# Mutational analysis of a nanobody designed against a Nocardia MarR regulator

The target was a MarR family transcriptional regulator from Nocardia.

Target sequence: MAFTESEAKVLGALSNLDPTEALAVRQLCRATRLPETSIHRALLRLSRTGLAMGTLQGPARWRCTNRGRLAITRPVYREYAGTRP

Starting nanobody, numbered sequentially along the chain: QVQLQESGGGLVQAGGSLRLSCAASGYTGNVTMEGWYRQAPGKEREFVAAIGWSIVANYADSVKGRFTISRDNAKNTVYLQMNSLKPEDTAVYYCAALDSLEKDSLYWGQGTQVTVSS

Predicted structure:
Amino acid sequence: MAFTESEAKVLGALSNLDPTEALAVRQLCRATRLPETSIHRALLRLSRTGLAMGTLQGPARWRCTNRGRLAITRPVYREYAGTRP
Amino acid sequence: QVQLQESGGGLVQAGGSLRLSCAASGYTGNVTMEGWYRQAPGKEREFVAAIGWSIVANYADSVKGRFTISRDNAKNTVYLQMNSLKPEDTAVYYCAALDSLEKDSLYWGQGTQVTVSS
Repeated sequence: MAFTESEAKVLGALSNLDPTEALAVRQLCRATRLPETSIHRALLRLSRTGLAMGTLQGPARWRCTNRGRLAITRPVYREYAGTRP
Repeated sequence: QVQLQESGGGLVQAGGSLRLSCAASGYTGNVTMEGWYRQAPGKEREFVAAIGWSIVANYADSVKGRFTISRDNAKNTVYLQMNSLKPEDTAVYYCAALDSLEKDSLYWGQGTQVTVSS
């Protein structure tokens, strides 16, 4: 499974959250330094593949799924996983 | 823009079943989540069930084991199978969709009345 850079950054940020945490799009913008349009497109693709999941609410809050946590641990994506230095 | 149309509501005896449908039309390519809320008279609208494109489903605790949400992607339709209905399930049921574009709110259908009599 190949991620775009935006998808990897978004999934990485979500994978570093505590299990009870979820982020709104504006928080993801701050965490990834990506514009909102990039966040929305990444979340669309991540949600369609089952790697991220939003809440059905406005505004939605997003979290990483178990499949997403496994996907981001692949060696090709290690610079995004565990993004805390 | 996505448009949502509910159907399948009605009057049913306690213990009975109904199946609600939510047909989506317009542009659906950015929809990430769909599902159902309900609102009883004098109460706040409450979450019932949601489903994503990867068929992951979530349910409110009050409906787990009785309601099942499903999706037919060929028909752009989401279903809510409601079994073992109780009078407290009486409400207007609203279909809702989360569009991934810059929206702070959900898209809503007009609602369908479900009435469960004892």

All structures and binding effects described here were predicted by computation, and none was measured.

## D104I

The predicted effect of D104I on affinity was strongly detrimental. Asp104, in the binder's CDR3, had only grazed target Gly58 and Pro59, yet the mutant could not be placed reliably on the target. Such light contacts do not explain the loss, although aspartate may have helped to shape the loop. The starting design was retained.

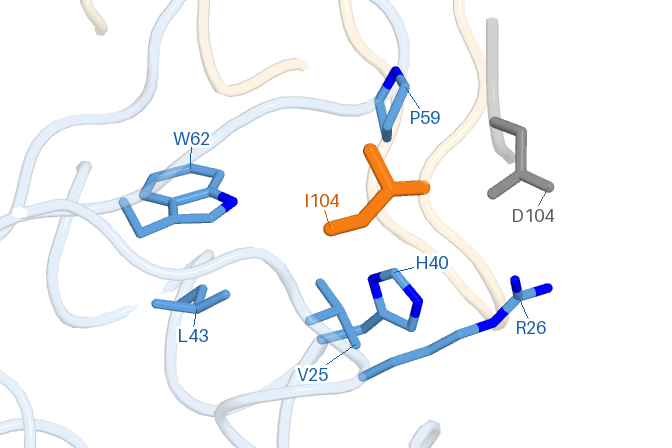
D104I laid onto the earlier design's pose, with the old side chain in gray, the new one in orange and target residues, including His40, Pro59 and Trp62, in blue. Only one of the repeated predictions is pictured each time, with dashes for its possible hydrogen bonds; only those that persist from model to model count as bonds in the text.

## S100V+E102T

The S100V+E102T mutant was predicted to bind better than the starting design. In CDR3, Ser100 had formed a backbone hydrogen bond with target His40, whereas Val100 lay against target His40, Leu44 and Trp62. Binder Glu102 had brushed the same histidine, and Thr102 made no lasting contact. Valine plausibly suited this aromatic and aliphatic patch better than serine, but the two mutations were not tested separately. Both were carried forward.

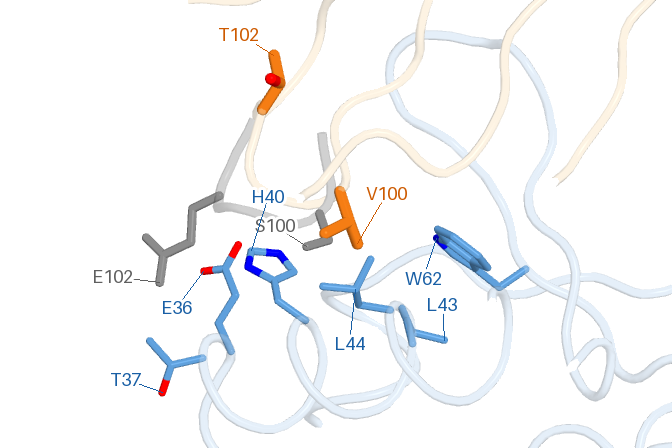
S100V+E102T, with target residues including His40, Leu44 and Trp62.

## L98I

When L98I was evaluated against the best design so far, the prediction was highly unfavorable. Leu98 in CDR3 had rested against target Ala60, and with isoleucine no dependable binding mode emerged. Since the two side chains are equal in size and both nonpolar, shape was the likely cause: isoleucine branches closer to the backbone. Leucine was kept.

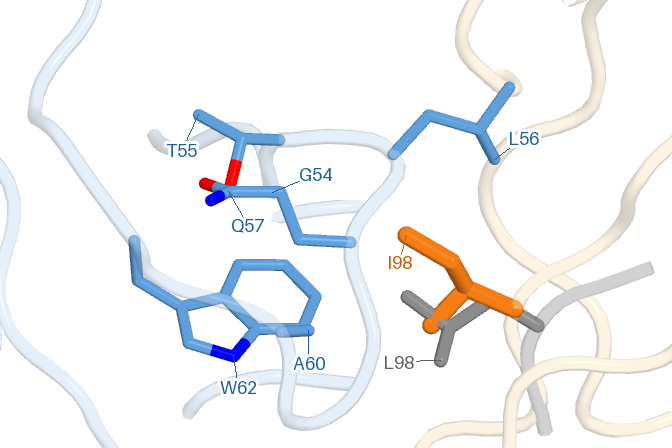
L98I, with target residues including Leu56, Ala60 and Trp62.

## T32V+W53V

In the models, T32V+W53V looked like an improvement. Thr32 in CDR1 had contacted target Leu44 and Trp62, while Val32 settled against target Ser47. Trp53 in CDR2 had leaned on target Leu44 and Arg48, while Val53 only skimmed target Ser47 and Arg48. These lighter contacts do not account for the gain. Removing a bulky ring or a hydroxyl group may have let the loops seat more comfortably, but neither mutation could be credited alone. Both joined the best design so far.

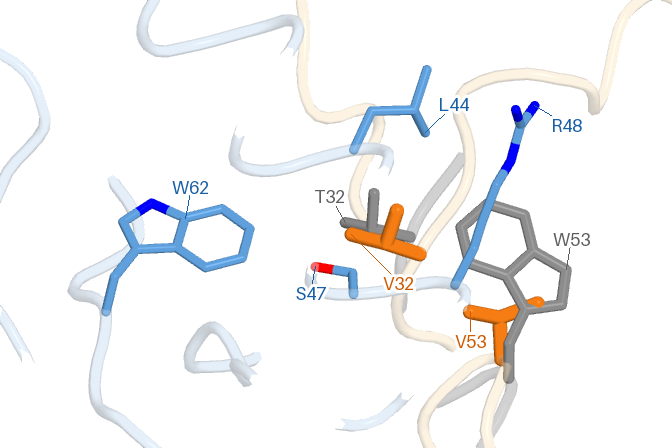
T32V+W53V, with target Leu44, Ser47, Arg48 and Trp62.

## S54Y+L106G

The computed effect of S54Y+L106G on affinity was severely detrimental. Ser54 in CDR2 had lightly touched target Ser47 and Gly50, and Tyr54 reached target Thr49 and Arg67. In CDR3, Leu106 had fitted against target Leu56 and Gln57, whereas Gly106 kept only a glancing contact with Leu56.

The changes spread across the interface. Binder Phe47 and Ala50 lost target Leu56, and binder Val56 lost target Met53. Meanwhile, binder Val32 gained target Trp62, and binder Leu98 gained target Gly54 and Leu56. This suggested a shifted binder whose new contacts did not compensate for the disrupted hydrophobic cluster. The pair was discarded.

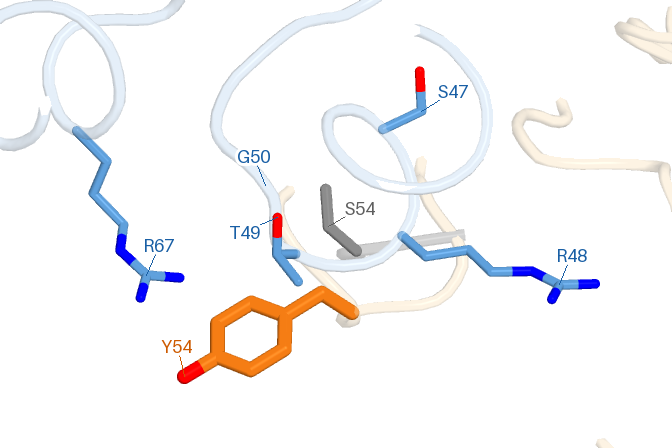
S54Y, with target residues including Ser47, Thr49, Gly50 and Arg67.

## M33L+L101G

The M33L+L101G mutant was expected to bind far worse than the best design so far. Met33 in CDR1 had lain against target Met53, and Leu101 in CDR3 against target His40, but the mutant had no well-defined position on the target. Glycine removed a side chain and may have loosened CDR3, while leucine altered the shape of a nonpolar contact. Their effects could not be separated, and neither was kept.

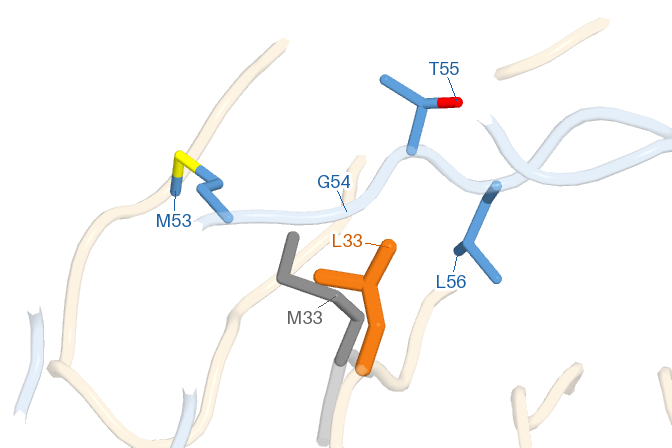
M33L, with target Met53, Gly54, Thr55 and Leu56.

## S54R+L106V

Evaluation of S54R+L106V returned a strongly unfavorable prediction. Binder Ser54 had sat at the edge of target Ser47 and Gly50, and binder Leu106 against target Leu56 and Gln57. The mutant gave no trustworthy complex and was dropped. Valine may have been too short to preserve the packing, or the large, charged arginine may have been hard to accommodate.

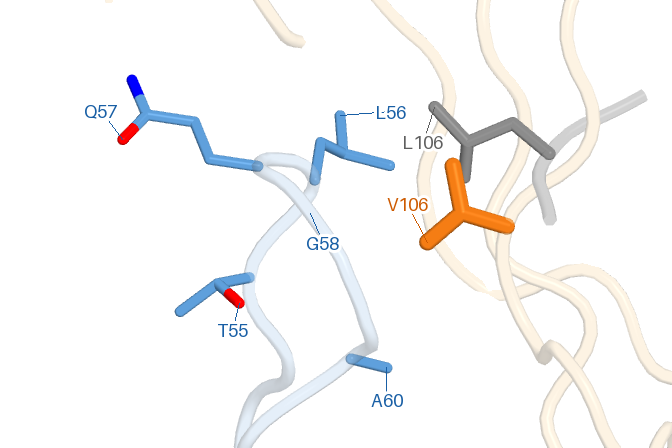
L106V, with target residues including Leu56 and Gln57.

## A50W

As modelled, A50W was a large step backward. Ala50 in CDR2 had pressed its methyl group against target Leu56, and with tryptophan the binder found no convincing orientation. Several binder side chains already surrounded that leucine, so there was probably no room for an indole ring. Alanine was retained.

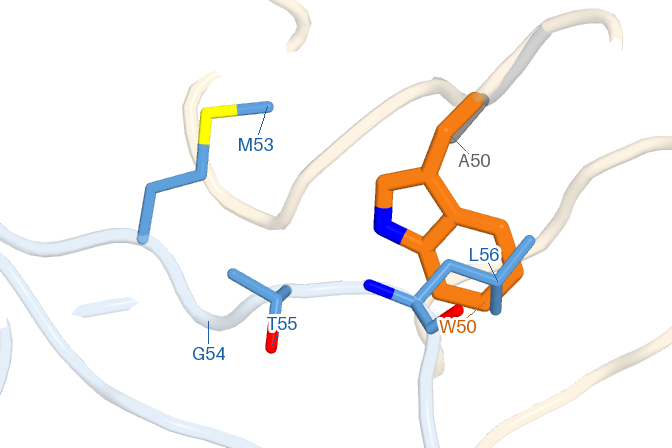
A50W laid onto the earlier design's pose, with target Met53, Gly54, Thr55 and Leu56.

## L101V

No appreciable effect on affinity was expected from L101V. Leu101 in CDR3 had rested on target His40, whereas Val101 engaged it through a backbone hydrogen bond, and binder Val32 gained contact with target Leu44. These exchanges may have roughly balanced, suggesting that the full length of leucine was dispensable here. The mutation was not adopted.

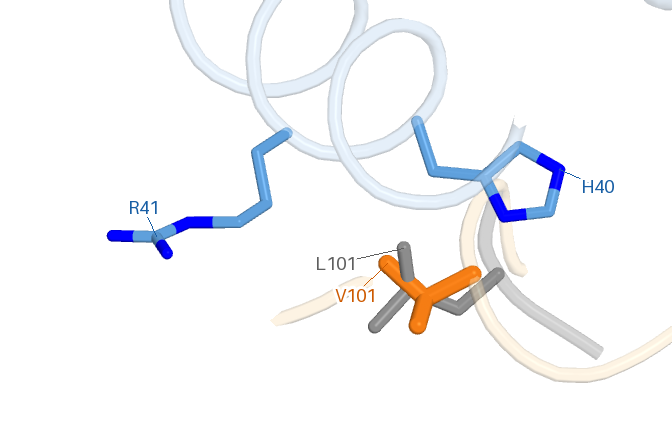
L101V, with target His40 and Arg41.

## V32I

The V32I mutant was predicted to bind much more weakly than the best design so far. Val32 in CDR1 had sat against target Ser47, and lengthening it by a single carbon left the complex without a reliable arrangement. The space there appeared to admit threonine or valine but little more. Valine stayed.

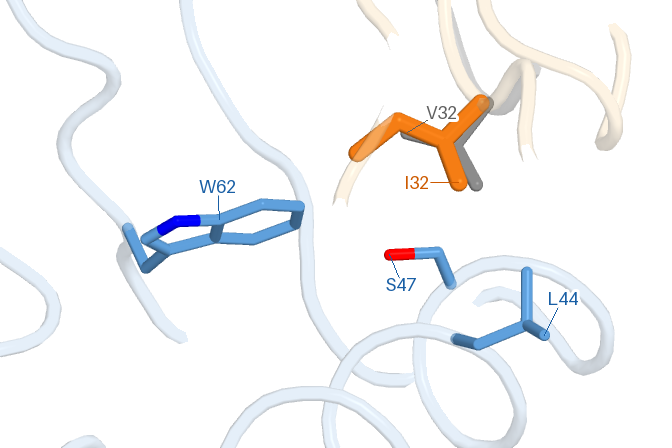
V32I, with target Leu44, Ser47 and Trp62.

## L98F+L106H

For L98F+L106H, the computed verdict on binding was highly unfavorable. In CDR3, Leu98 had contacted target Ala60 and Trp62, and Leu106 target Leu56 and Gln57. The mutant could not be positioned with any certainty and was rejected. Rigid rings, one of them polar, probably fitted this target loop less well than the leucines, though either mutation could have caused the loss.

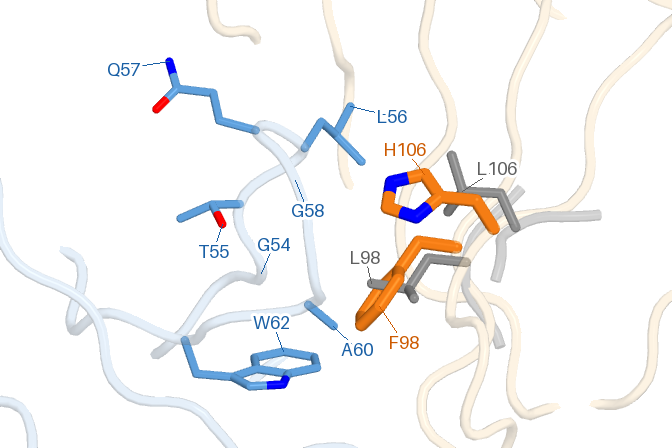
L98F+L106H, with target residues including Leu56, Gln57, Ala60 and Trp62.

## M33D

M33D looked like a major setback in the predictions. Binder Met33 had made a nonpolar contact with target Met53, and no credible complex was obtained with aspartate. A short, charged side chain is costly to remove from water and would be a poor partner for methionine, which may explain the result. The mutation was discarded.

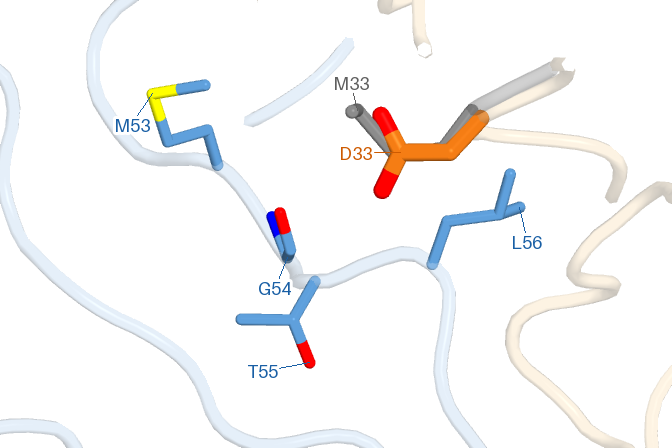
M33D, with target Met53, Gly54, Thr55 and Leu56.

## S54G+L106I

The expected effect of S54G+L106I on affinity was strongly detrimental. Binder Ser54 had made slight contact with target Ser47 and Gly50, and binder Leu106 firmer contact with target Leu56 and Gln57. The mutant's placement was unresolved, and it was not kept. Isoleucine's branching may have spoiled the fit, or glycine may have made CDR2 too flexible. Every mutation at position 54 came with one at 106, so the cause remained ambiguous.

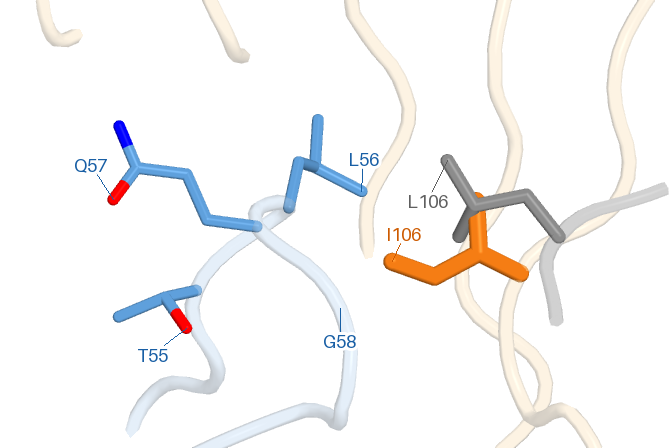
L106I, with target Thr55, Leu56, Gln57 and Gly58.

## G52W+D104S

The G52W+D104S mutant was computed to bind far worse than the best design so far. Gly52 in CDR2 had no persistent target contact, and Asp104 in CDR3 only brushed target Gly58 and Pro59. The mutant lacked a dependable binding mode, which those contacts do not explain. Crowding by tryptophan or a change in loop shape without aspartate were both possible. Neither mutation was retained.

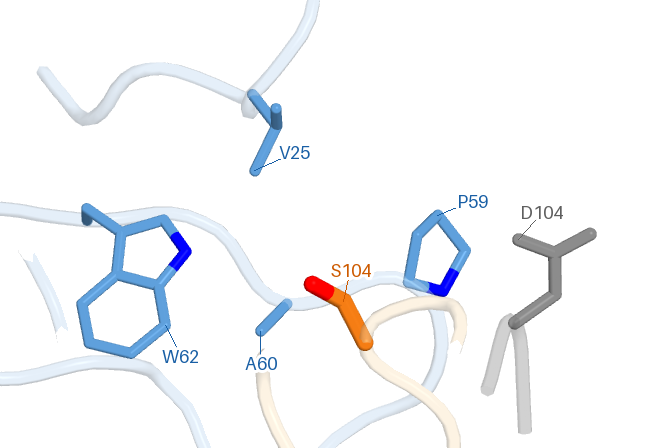
D104S laid onto the earlier design's pose, with target Val25, Pro59, Ala60 and Trp62.

## N30F+G35M

Assessment of N30F+G35M gave a very unfavorable prediction. In CDR1, Asn30 had just reached target Leu44, and Gly35 target Leu56. Although both mutations added hydrophobic bulk near a target leucine, no reliable complex resulted. Methionine may have crowded the residues around target Leu56, or phenylalanine may have disturbed CDR1. The pair was set aside.

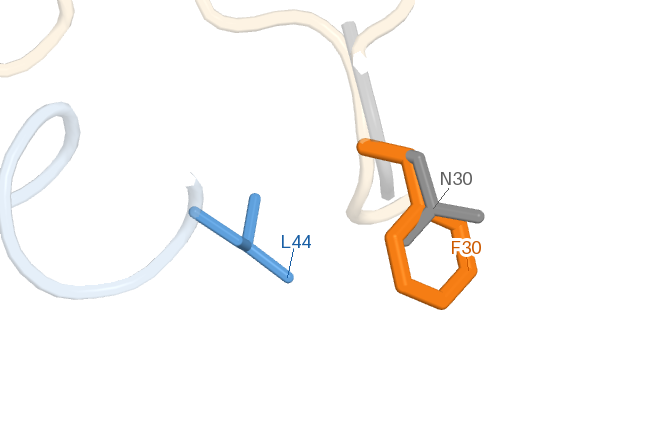
N30F, with target Leu44.

## E34T

E34T emerged from the models as an improvement. Glu34 in CDR1 had only marginal contact with target Leu56, and the same was true of Thr34, so the contacts offered no explanation. Removing a charge near a hydrophobic cluster may have helped, as may threonine's preference for an extended backbone. The mutation was added to the best design so far.

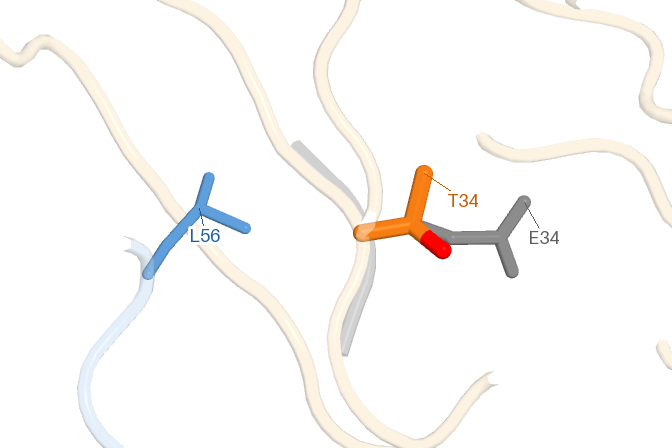
E34T, with target Leu56.

## N58D

N58D had essentially no predicted effect on affinity. Asn58 in CDR2 had grazed target Met53, and Asp58 made no sustained contact. The position was probably peripheral enough for the new charge to remain in water. Asparagine was kept.

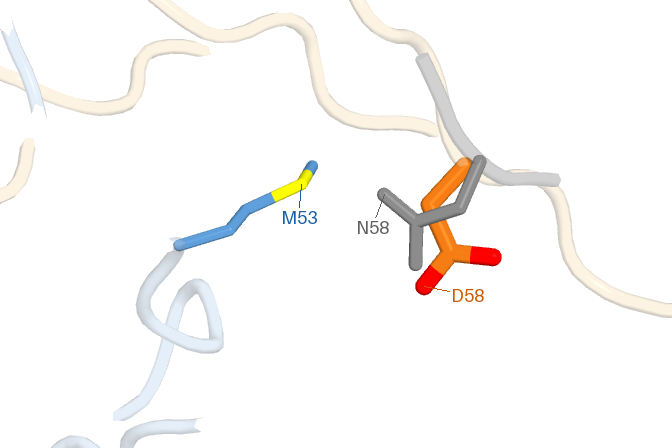
N58D, with target Met53.

## M33I

The M33I mutant was predicted to bind about as well as the best design so far. Binder Met33 had contacted target Met53, whereas Ile33 lay along target Gly54, Thr55 and Leu56. A salt bridge also appeared between binder Lys103 and target Glu36. The new contacts seemed to replace the old one without net benefit, and the mutation was not carried forward.

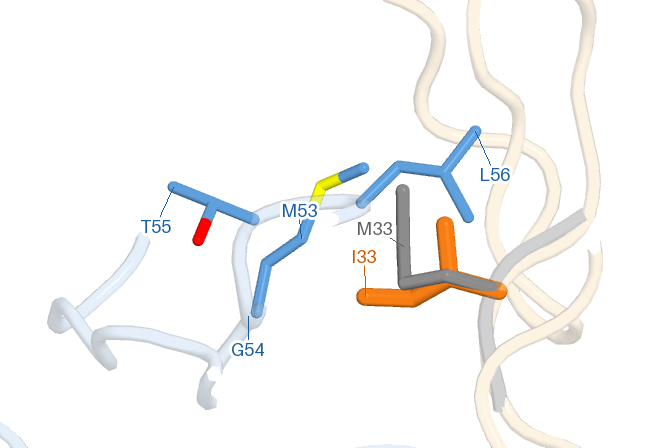
M33I, with target Met53, Gly54, Thr55 and Leu56.

## The final design: T32V+E34T+W53V+S100V+E102T

The best design overall combined these five mutations and was predicted to bind far better than the starting nanobody. Its interface was modelled with moderate confidence.

Final sequence: QVQLQESGGGLVQAGGSLRLSCAASGYTGNVVMTGWYRQAPGKEREFVAAIGVSIVANYADSVKGRFTISRDNAKNTVYLQMNSLKPEDTAVYYCAALDVLTKDSLYWGQGTQVTVSS

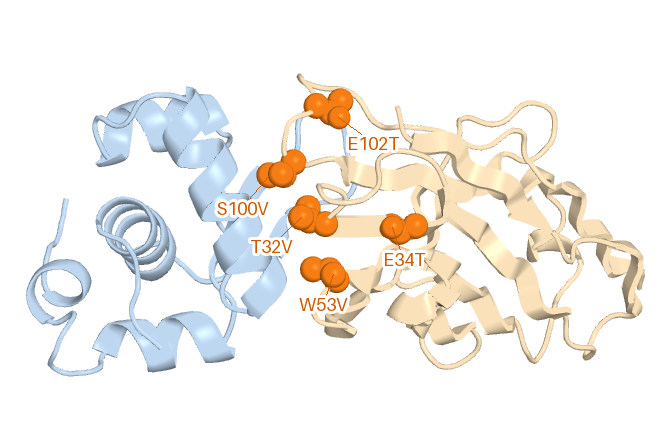
The whole final complex, with the target in pale blue, the binder in pale orange and the side chains that differ from the start as orange spheres.

## What the predictions favored against this target

The predictions favored a closely fitted, largely hydrophobic enclosure for target Leu56. Binder Tyr37 and Phe47 supplied aromatic walls from the framework, Ala50 and Ala96 supplied small side chains, and Leu106 covered both that leucine and target Gln57. Tyr37 also hydrogen-bonded to the backbone of target Leu56.

A second patch, around target Trp62, favored aliphatic residues of particular shapes. Binder Leu98 spanned target Ala60 and Trp62, binder Val100 met target Leu43, Leu44 and Trp62, and binder Val32 fitted against target Ser47 and Trp62. Target Met53 was covered by binder Val56 and Met33, with isoleucine an acceptable alternative at 33. Beside target His40, binder position 101 accepted leucine or valine. Binder Gly29 made a backbone hydrogen bond with target Arg48, and binder Asp104, against target Pro59, was best preserved. Threonine was preferred to glutamate at binder position 34, while Val53 and Thr102 were supported only as members of pairs.

In the binder, the predictions argued most directly against tryptophan at 50, aspartate at 33, and isoleucine at 32, 98 or 104. Replacing Ser54 or Leu106, placing glycine at 101, or adding bulk at 30, 35 or 52 also fared badly, although only in paired mutations. Overall, the models favored compact, uncharged replacements around a preserved core, and every mutant that introduced an aromatic ring was predicted to bind far worse.